Single changes in an antibody Fv against a Crp/Fnr family regulator

The binder covers a largely helical surface and an adjoining loop on a Crp/Fnr family transcriptional regulator from Oscillatoriales. The helices present hydrophobic side chains among basic and polar ones, while the loop carries lysine, aspartate, serine and phenylalanine.

Target sequence, possibly one domain of the protein: MTSTNVNSTTLSLEKIVERIFAFRQITPIDRELLKTVLLSKDSFTSQDHSQINRVYEGVRSGTIWVIKDEK

Starting Fv: VH: QVQLQQSGPRLVRPSQTLSLTCAISGDSISRPLQPWSWIRQSPSRGLEWLGRTLVLIGVFNEYAVSVKSRITVNPDTSRNQFTLQLNSVTPEDTALYYCARNGEGRRRHALDYWGQGTLVTVSS VL: QSALTQPASVSGSPGQSITISCTGTSSDIGNFNTVTWYQQHPDKAPKVLLYYVNTRPSGVSSRFSGSKSGNTASLTISGLQAEDQADYHCSSLVRGSGIVFGGGTKLTVL

A model of the two together, with the target as the first chain:
């Protein structure tokens, strides 16, 4: 695994987080993308931890709204 | 320091639901990037990962294809524990059941702390 | 059942080196570095020996080393000792299926 591959994976999570903060919401689609990334990545970097902590704190503080769907 | 303590019945009748609980001490079920798993072991199938739960923004669950229609894993953040429910059991579900913690970072798909194991027999 | 293939048993004499293989596909071993090796003594839970193909956790002897080539991961135990007699399991993440274990290998030290 090269650093380029690690950077591409990091940017993928970073893009999901970027969208969440741009719209201040987590949609059902965002939840599925997060689930896929969080459960399938080979490893997590400190930046990945930081990005996820940003999302967690945004939800806890009310800055980010979780949009629920009906199944 | 981290300990996983399992509890639940050791004998379950066919067609019933197998239920086990894993209580966590020395760590928290709520850590954002920390999945928690159930595994079983039998002589005929060896080790089988059954599923895991991750508490983050709500609950994320992932289940093994072989049991996904019958399994539920539920975290209980207030009691710092998580449960396994396996519906409609048959004698082929007889196994030694373990709960375990997934690791962090590069260990995230490794199981670094295991409960003591519970041998569950499915028999009439 | 098991998607990862391990030999059922291997044996060696004290002081020798042995290698245990774990063969899968490009979707579990070849393209990813999620291979974990466990040691399991009788009546005990498995213990991580190596993760991320070849990384040793703190407290695991440098006699244990790992590698992969193509779709095969390998655990090498050098300087065999009596206490190495145990079952050895590999695992990896299989996308869409979760974590999958190999069938296990019983190591006998003569």
């Amino acid at each position: 695994m090269t650093s380029t591959n690690v950077n591409s994976t990091t940017l993928s999570l970073e893009k999901i987080v970027e969208r969440i903060f741009a719209f201040r919401q987590i949609t059902p689609i965002d939840r599925e993308l997060l689930k896929t990334v969080l459960l399938s990545k080979d490893s997590f970097t400190s930046q990945d931890h930081s990005q996820i902590n940003r999302v967690y704190e945004g939800v806890r503080s009310g800055t980010i709204w979780v949009i629920k769907d009906e199944k | 320091q981290v300990q996983l303590q399992q509890s639940g019945p050791r004998l379950v009748r066919p067609s019933q639901t197998l239920s086990l609980t894993c209580a966590i001490s020395g760590d928290s079920i709520s850590r954002p990037l920390q999945p928690w798993s159930w595994i079983r072991q039998s002589p005929s199938r060896g080790l089988e990962w059954l599923g895991r739960t991750l508490v983050l923004i709500g609950v994320f669950n992932e289940y093994a294809v072989s049991v996904k229609s019958r399994i539920t894993v539920n975290p209980d953040t207030s009691r710092n524990q998580f449960t396994l429910q396996l519906n409609s059991v048959t004698p082929e579900d007889t196994a030694l059941y373990y709960c375990a913690r997934n690791g962090e970072g590069r260990r995230r798909h490794a199981l670094d702390y295991w409960g003591q194991g519970t041998l569950v027999t499915v028999s009439s | 059942q098991s998607a990862l293939t391990q030999p059922a048993s291997v044996s060696g004499s004290p002081g020798q080196s042995i290698t245990i293989s774990c063969t899968g596909t490009s979707s579990d071993i070849g393209n990813f570095n999620t291979v974990t090796w466990y040691q399991q003594h009788p009546d005990k839970a498995p213990k991580v020996l190596l993760y991320y193909v070849n990384t040793r956790p703190s407290g695991v002897s440098s006699r244990f080393s790992g590698s992969k080539s193509g779709n095969t991961a390998s655990l090498t135990i050098s300087g065999l000792q009596a206490e190495d007699q145990a079952d050895y399991h590999c695992s990896s993440l299989v996308r869409g299926s979760g974590i999958v274990f190999g069938g296990g290998t019983k190591l006998t030290v003569l």

Binder residues are marked heavy or light and numbered sequentially along each chain. All structures and outcomes are computed predictions about the interface, untested by experiment. Each mutant is made from and compared with the current lead, initially the starting Fv.

1. Heavy F60K replaces a CDR-H2 phenylalanine that lies against target R31, L34 and K35. The mutant is a poorer predicted binder and is set aside. It cannot be placed reliably on the target, so its contacts are unknown. Lysine probably suits the site badly because it removes a broad nonpolar surface and brings positive charge beside basic residues.

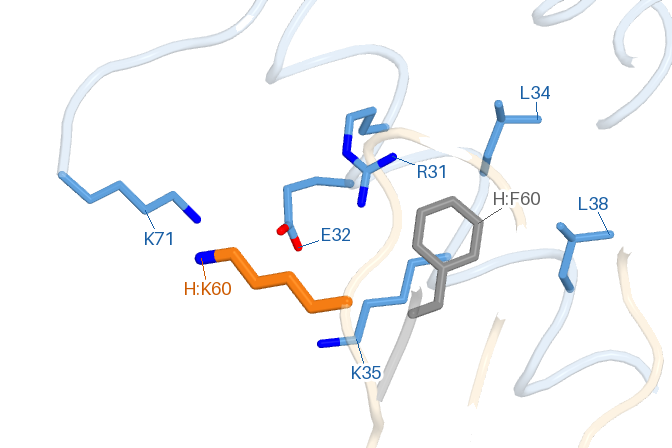
Heavy F60K laid onto the earlier pose near target R31, L34, K35 and L38, with the old side chain gray, the new one orange and target residues blue. Here and below, any dashes link polar atoms that lie close in one sampled model; only those that persist from model to model count as bonds in the text.

2. Light F32S puts serine in place of a CDR-L1 phenylalanine that only grazes target D42. This change is predicted to stabilize the complex and is carried forward. The serine makes no lasting contact with the target, but heavy H109 now rests against target D42. Removing a bulky, little-used ring may let neighbouring side chains settle around the aspartate.

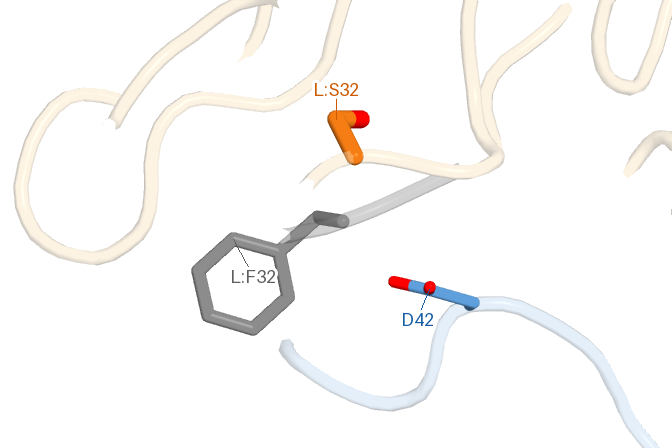
Light F32S beside target D42.

3. Heavy P32L alters a CDR-H1 proline that has no consistent contact with the target. The result is a better predicted binder, which becomes the current lead. Leucine reaches target H49, I52 and N53, and heavy I57 gains contact with target V59. The benefit plausibly comes from covering more of this helix with a nonpolar side chain, although release of the proline's backbone constraint may also contribute.

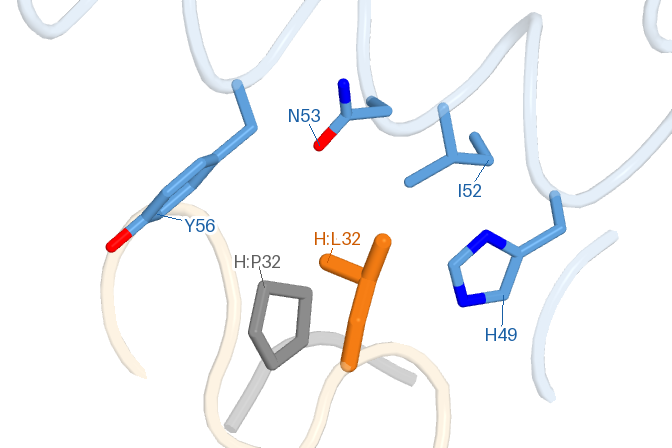
Heavy P32L with target H49, I52, N53 and Y56.

4. Heavy R106E reverses the charge of a CDR-H3 residue that touches target S43. The change is predicted to destabilize the complex and is dropped. Glutamate still touches target S43, and heavy F60 gains contact with target L34. However, heavy L54 leaves target L39, and the backbone hydrogen bond between heavy G105 and target F44 disappears. These indirect losses may matter more than the charge itself.

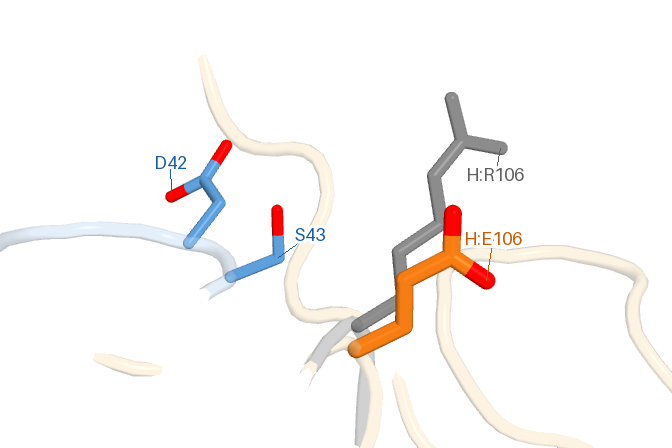
Heavy R106E near target D42 and S43.

5. Heavy I57Y exchanges a CDR-H2 isoleucine, in contact with target I26 and V59, for tyrosine. This mutant is a poorer predicted binder, so isoleucine stays. The ring keeps those partners and adds target L34 and V66, while heavy F60 also meets target L34. The longer contact list does not explain the outcome; perhaps a large ring with a polar hydroxyl fits this aliphatic patch awkwardly.

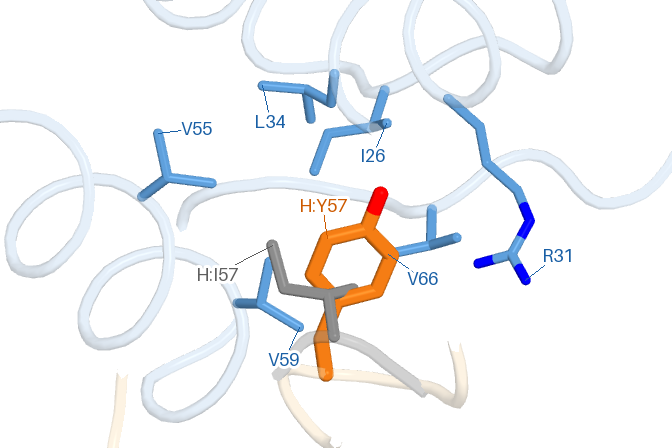
Heavy I57Y among target I26, L34, V55, V59 and V66.

6. Heavy G105S adds a side chain to the CDR-H3 glycine whose backbone hydrogen-bonds to that of target F44. It is predicted to destabilize the complex and is not kept. Serine preserves that bond and forms another to target H49, and heavy F60 picks up target L34. Meanwhile, heavy I57 loses target V59 and light N33 loses its hydrogen bond to target D42, suggesting that the local gain costs fit elsewhere.

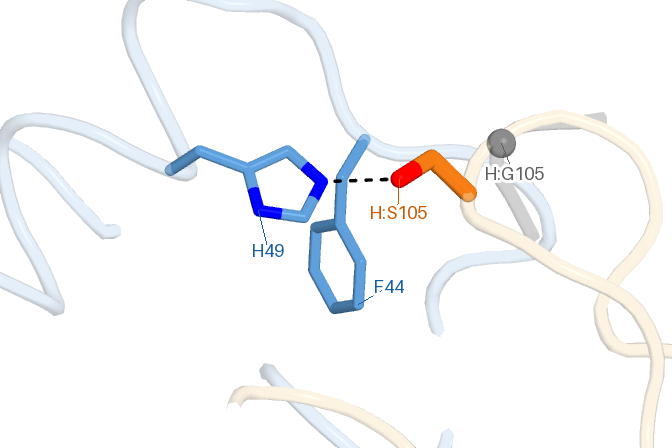
Heavy G105S with target F44 and H49.

7. Heavy F60E substitutes glutamate for the ring that, in the current lead, covers target R31, K35 and L38. The mutant is a far poorer predicted binder and is discarded. No dependable bound arrangement emerges. Although an acid might seem to complement the arginine and lysine, the site more likely needs a nonpolar partner for their hydrocarbon stems and the adjacent leucine.

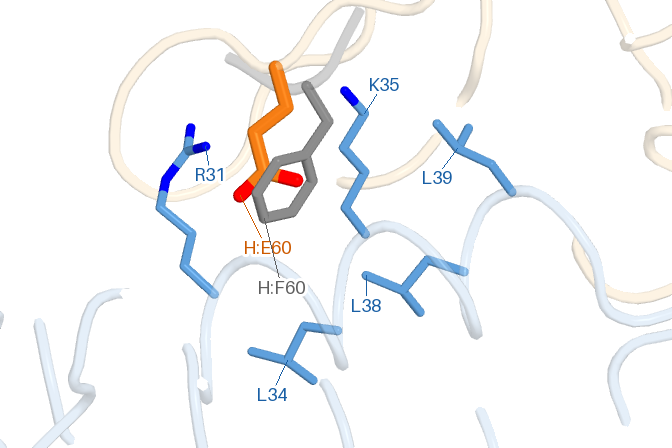
Heavy F60E laid onto the earlier pose beside target R31, L34, K35, L38 and L39.

8. Heavy L33G removes a CDR-H1 side chain that contacts target L38, F44, H49 and I52. This gives a far better predicted binder, and the change joins the current lead. Glycine only brushes target I52. Heavy F60 gains target L34, whereas heavy L32 loses target I52 and heavy R108 loses target D42. The contacts alone do not account for so large a gain. Glycine may relieve crowding beside the leucine introduced at heavy position 32, or allow a more favorable loop conformation.

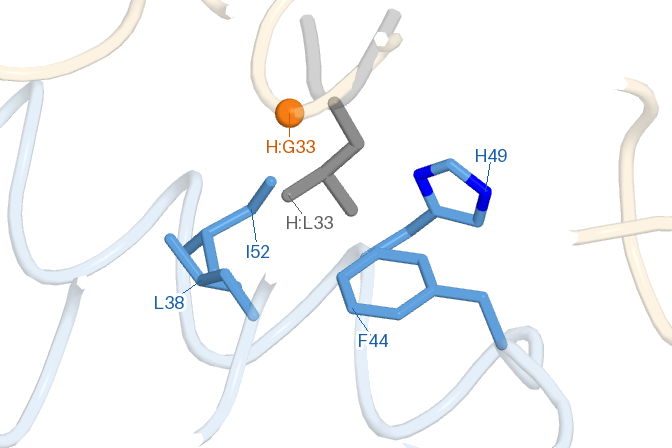
Heavy L33G with target L38, F44, H49 and I52.

9. Heavy I57V shortens the isoleucine that now sits against target I26, V55 and V59 and hydrogen-bonds through its backbone to target R31. Predicted binding is essentially unchanged, and the current lead stands. Valine retains target I26 and the hydrogen bond, but trades target V55 and V59 for V66. The patch seems to accept either compact aliphatic side chain.

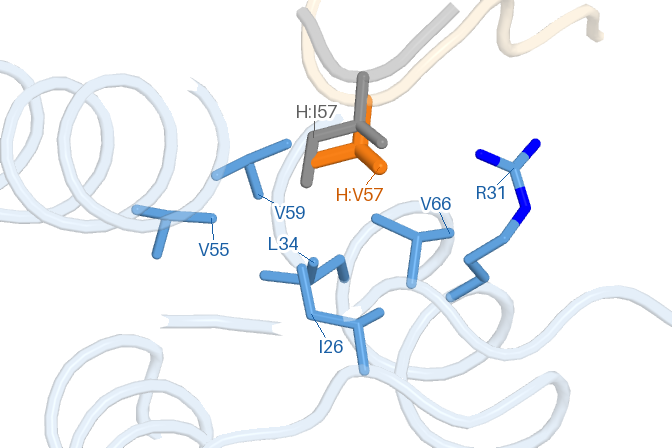
Heavy I57V among target I26, R31, V55, V59 and V66.

10. Heavy R106E is made again, now alongside heavy G33, with the arginine still touching target S43. The mutant is a comparable predicted binder and is not adopted. Glutamate keeps the same contact, this time without losses elsewhere. The effect of this charge reversal therefore appears to depend on the surrounding loops, with no benefit in either background.

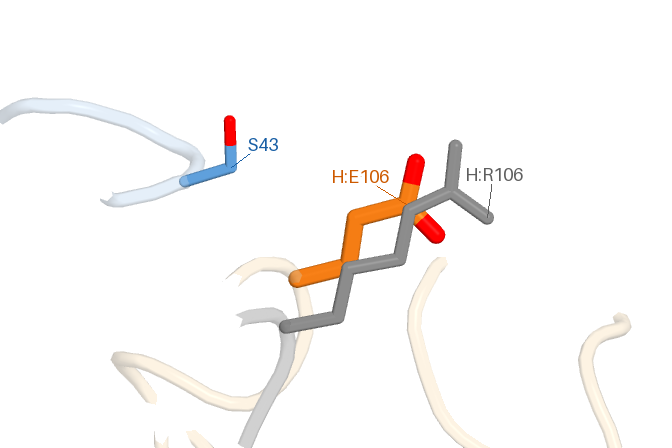
Heavy R106E beside target S43.

11. Heavy N102G strips the side chain from a CDR-H3 asparagine that has no persistent target contact. The change is predicted to destabilize the complex greatly, and asparagine is retained. Glycine likewise lacks a steady partner, but the binder shifts. Heavy L32 moves from target N53 and Y56 to F44 and H49, heavy L56 meets target K35, and heavy R52 loses its hydrogen bond to the target L39 backbone. The asparagine may support the interface indirectly by holding CDR-H3 in shape.

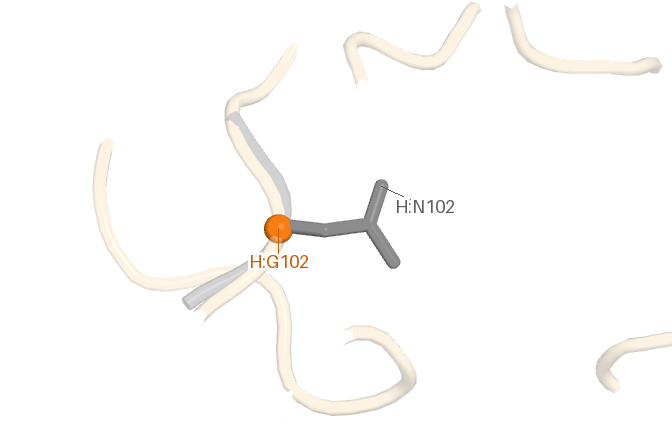
Heavy N102G, with the earlier binder laid onto the new pose and no target residue near enough to draw.

12. Light L93I swaps a CDR-L3 leucine that rests on target S40 for its isomer. A far poorer predicted binder results, leaving the current lead in place. The model finds no trustworthy placement, so contacts offer no explanation. One possibility is that branching next to the backbone disturbs the loop or crowds its neighbours.

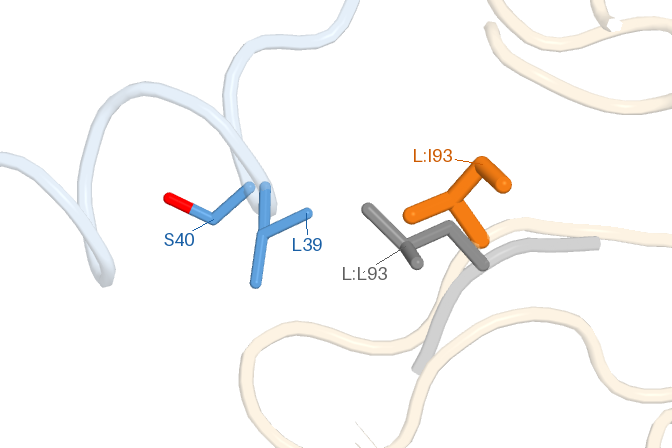
Light L93I laid onto the earlier pose near target L39 and S40.

13. Light L93R replaces the same leucine, next to target S40, with arginine. The mutant is neither a better nor a poorer predicted binder, and leucine remains. Arginine hydrogen-bonds to the backbone of target L39. Target S43 gains a hydrogen bond with the heavy G105 backbone but loses contact with heavy R106 and R108. These exchanges may balance, and tolerance of arginine fits a preference for side chains unbranched at the beta carbon.

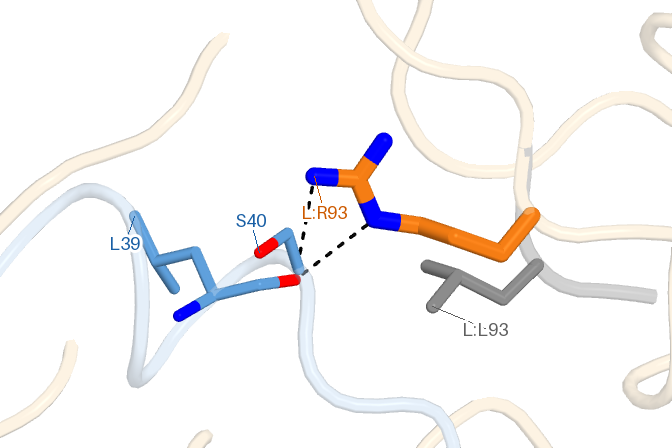
Light L93R with target L39 and S40.

14. Heavy F60Q places a neutral amide where phenylalanine spans target R31, L34, K35 and L38. It is predicted to destabilize the complex severely and is rejected. Glutamine holds only target K35, and the binder repositions. Heavy L32 leaves target N53 and Y56 for L38, F44 and D48, while heavy R52 no longer bonds to the target L39 backbone. Since an uncharged replacement also fares badly, loss of the hydrophobic ring is the likeliest common cause at this position.

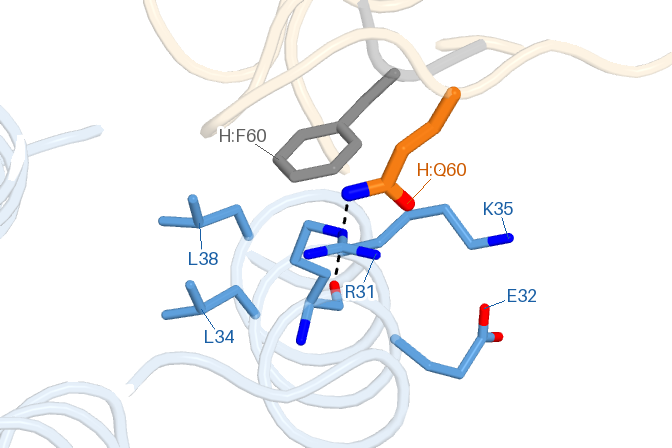
Heavy F60Q near target R31, E32, L34, K35 and L38.

15. Heavy L56I moves the branch point of a CDR-H2 leucine that contacts target I52. The mutant is a poorer predicted binder and is not carried forward. Isoleucine touches the same residue, so the contacts leave the difference unexplained. Its shape may be less compatible with the local backbone.

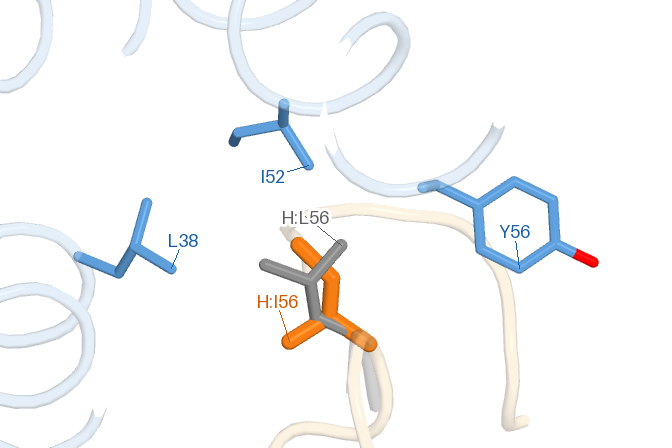
Heavy L56I with target L38, I52 and Y56.

The best design overall carries light F32S, heavy P32L and heavy L33G. It is a far better predicted binder than the starting Fv, although confidence in its modelled interface is moderate.

Final Fv: VH: QVQLQQSGPRLVRPSQTLSLTCAISGDSISRLGQPWSWIRQSPSRGLEWLGRTLVLIGVFNEYAVSVKSRITVNPDTSRNQFTLQLNSVTPEDTALYYCARNGEGRRRHALDYWGQGTLVTVSS VL: QSALTQPASVSGSPGQSITISCTGTSSDIGNSNTVTWYQQHPDKAPKVLLYYVNTRPSGVSSRFSGSKSGNTASLTISGLQAEDQADYHCSSLVRGSGIVFGGGTKLTVL

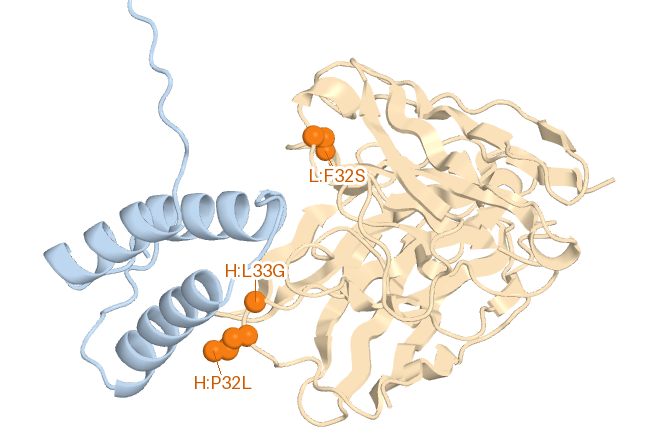
The whole final complex, with the target pale blue, the binder pale orange and the side chains that differ from the start as orange spheres.

The predictions favor a binder that covers this target's helices with well-fitted hydrophobic side chains. Phenylalanine is preferred at heavy 60, across target R31, L34, K35 and L38, and isoleucine or valine at heavy 57, near target I26. Leucine is favored at heavy 56, against target I52, and at heavy 32, against target N53 and Y56, with glycine beside it at heavy 33.

Around the target loop, the modelled interface is more polar. Heavy R52, G105, R108 and H109 hydrogen-bond to the target backbone, while light N33 and R95 engage target D42 through a hydrogen bond and a salt bridge, respectively. Of these, only heavy 105 is varied, and glycine is preferred to serine. The predictions also favor a small serine at light 32 and asparagine at heavy 102, though neither steadily touches the target. They accept leucine or arginine at light 93 and show no advantage for an acid at heavy 106.

The predictions argue against polar or charged replacements at heavy 60, tyrosine at heavy 57, glycine at heavy 102, and isoleucine at heavy 56 or light 93. On this surface, they appear to reward side-chain shape and loop fit more than added contacts.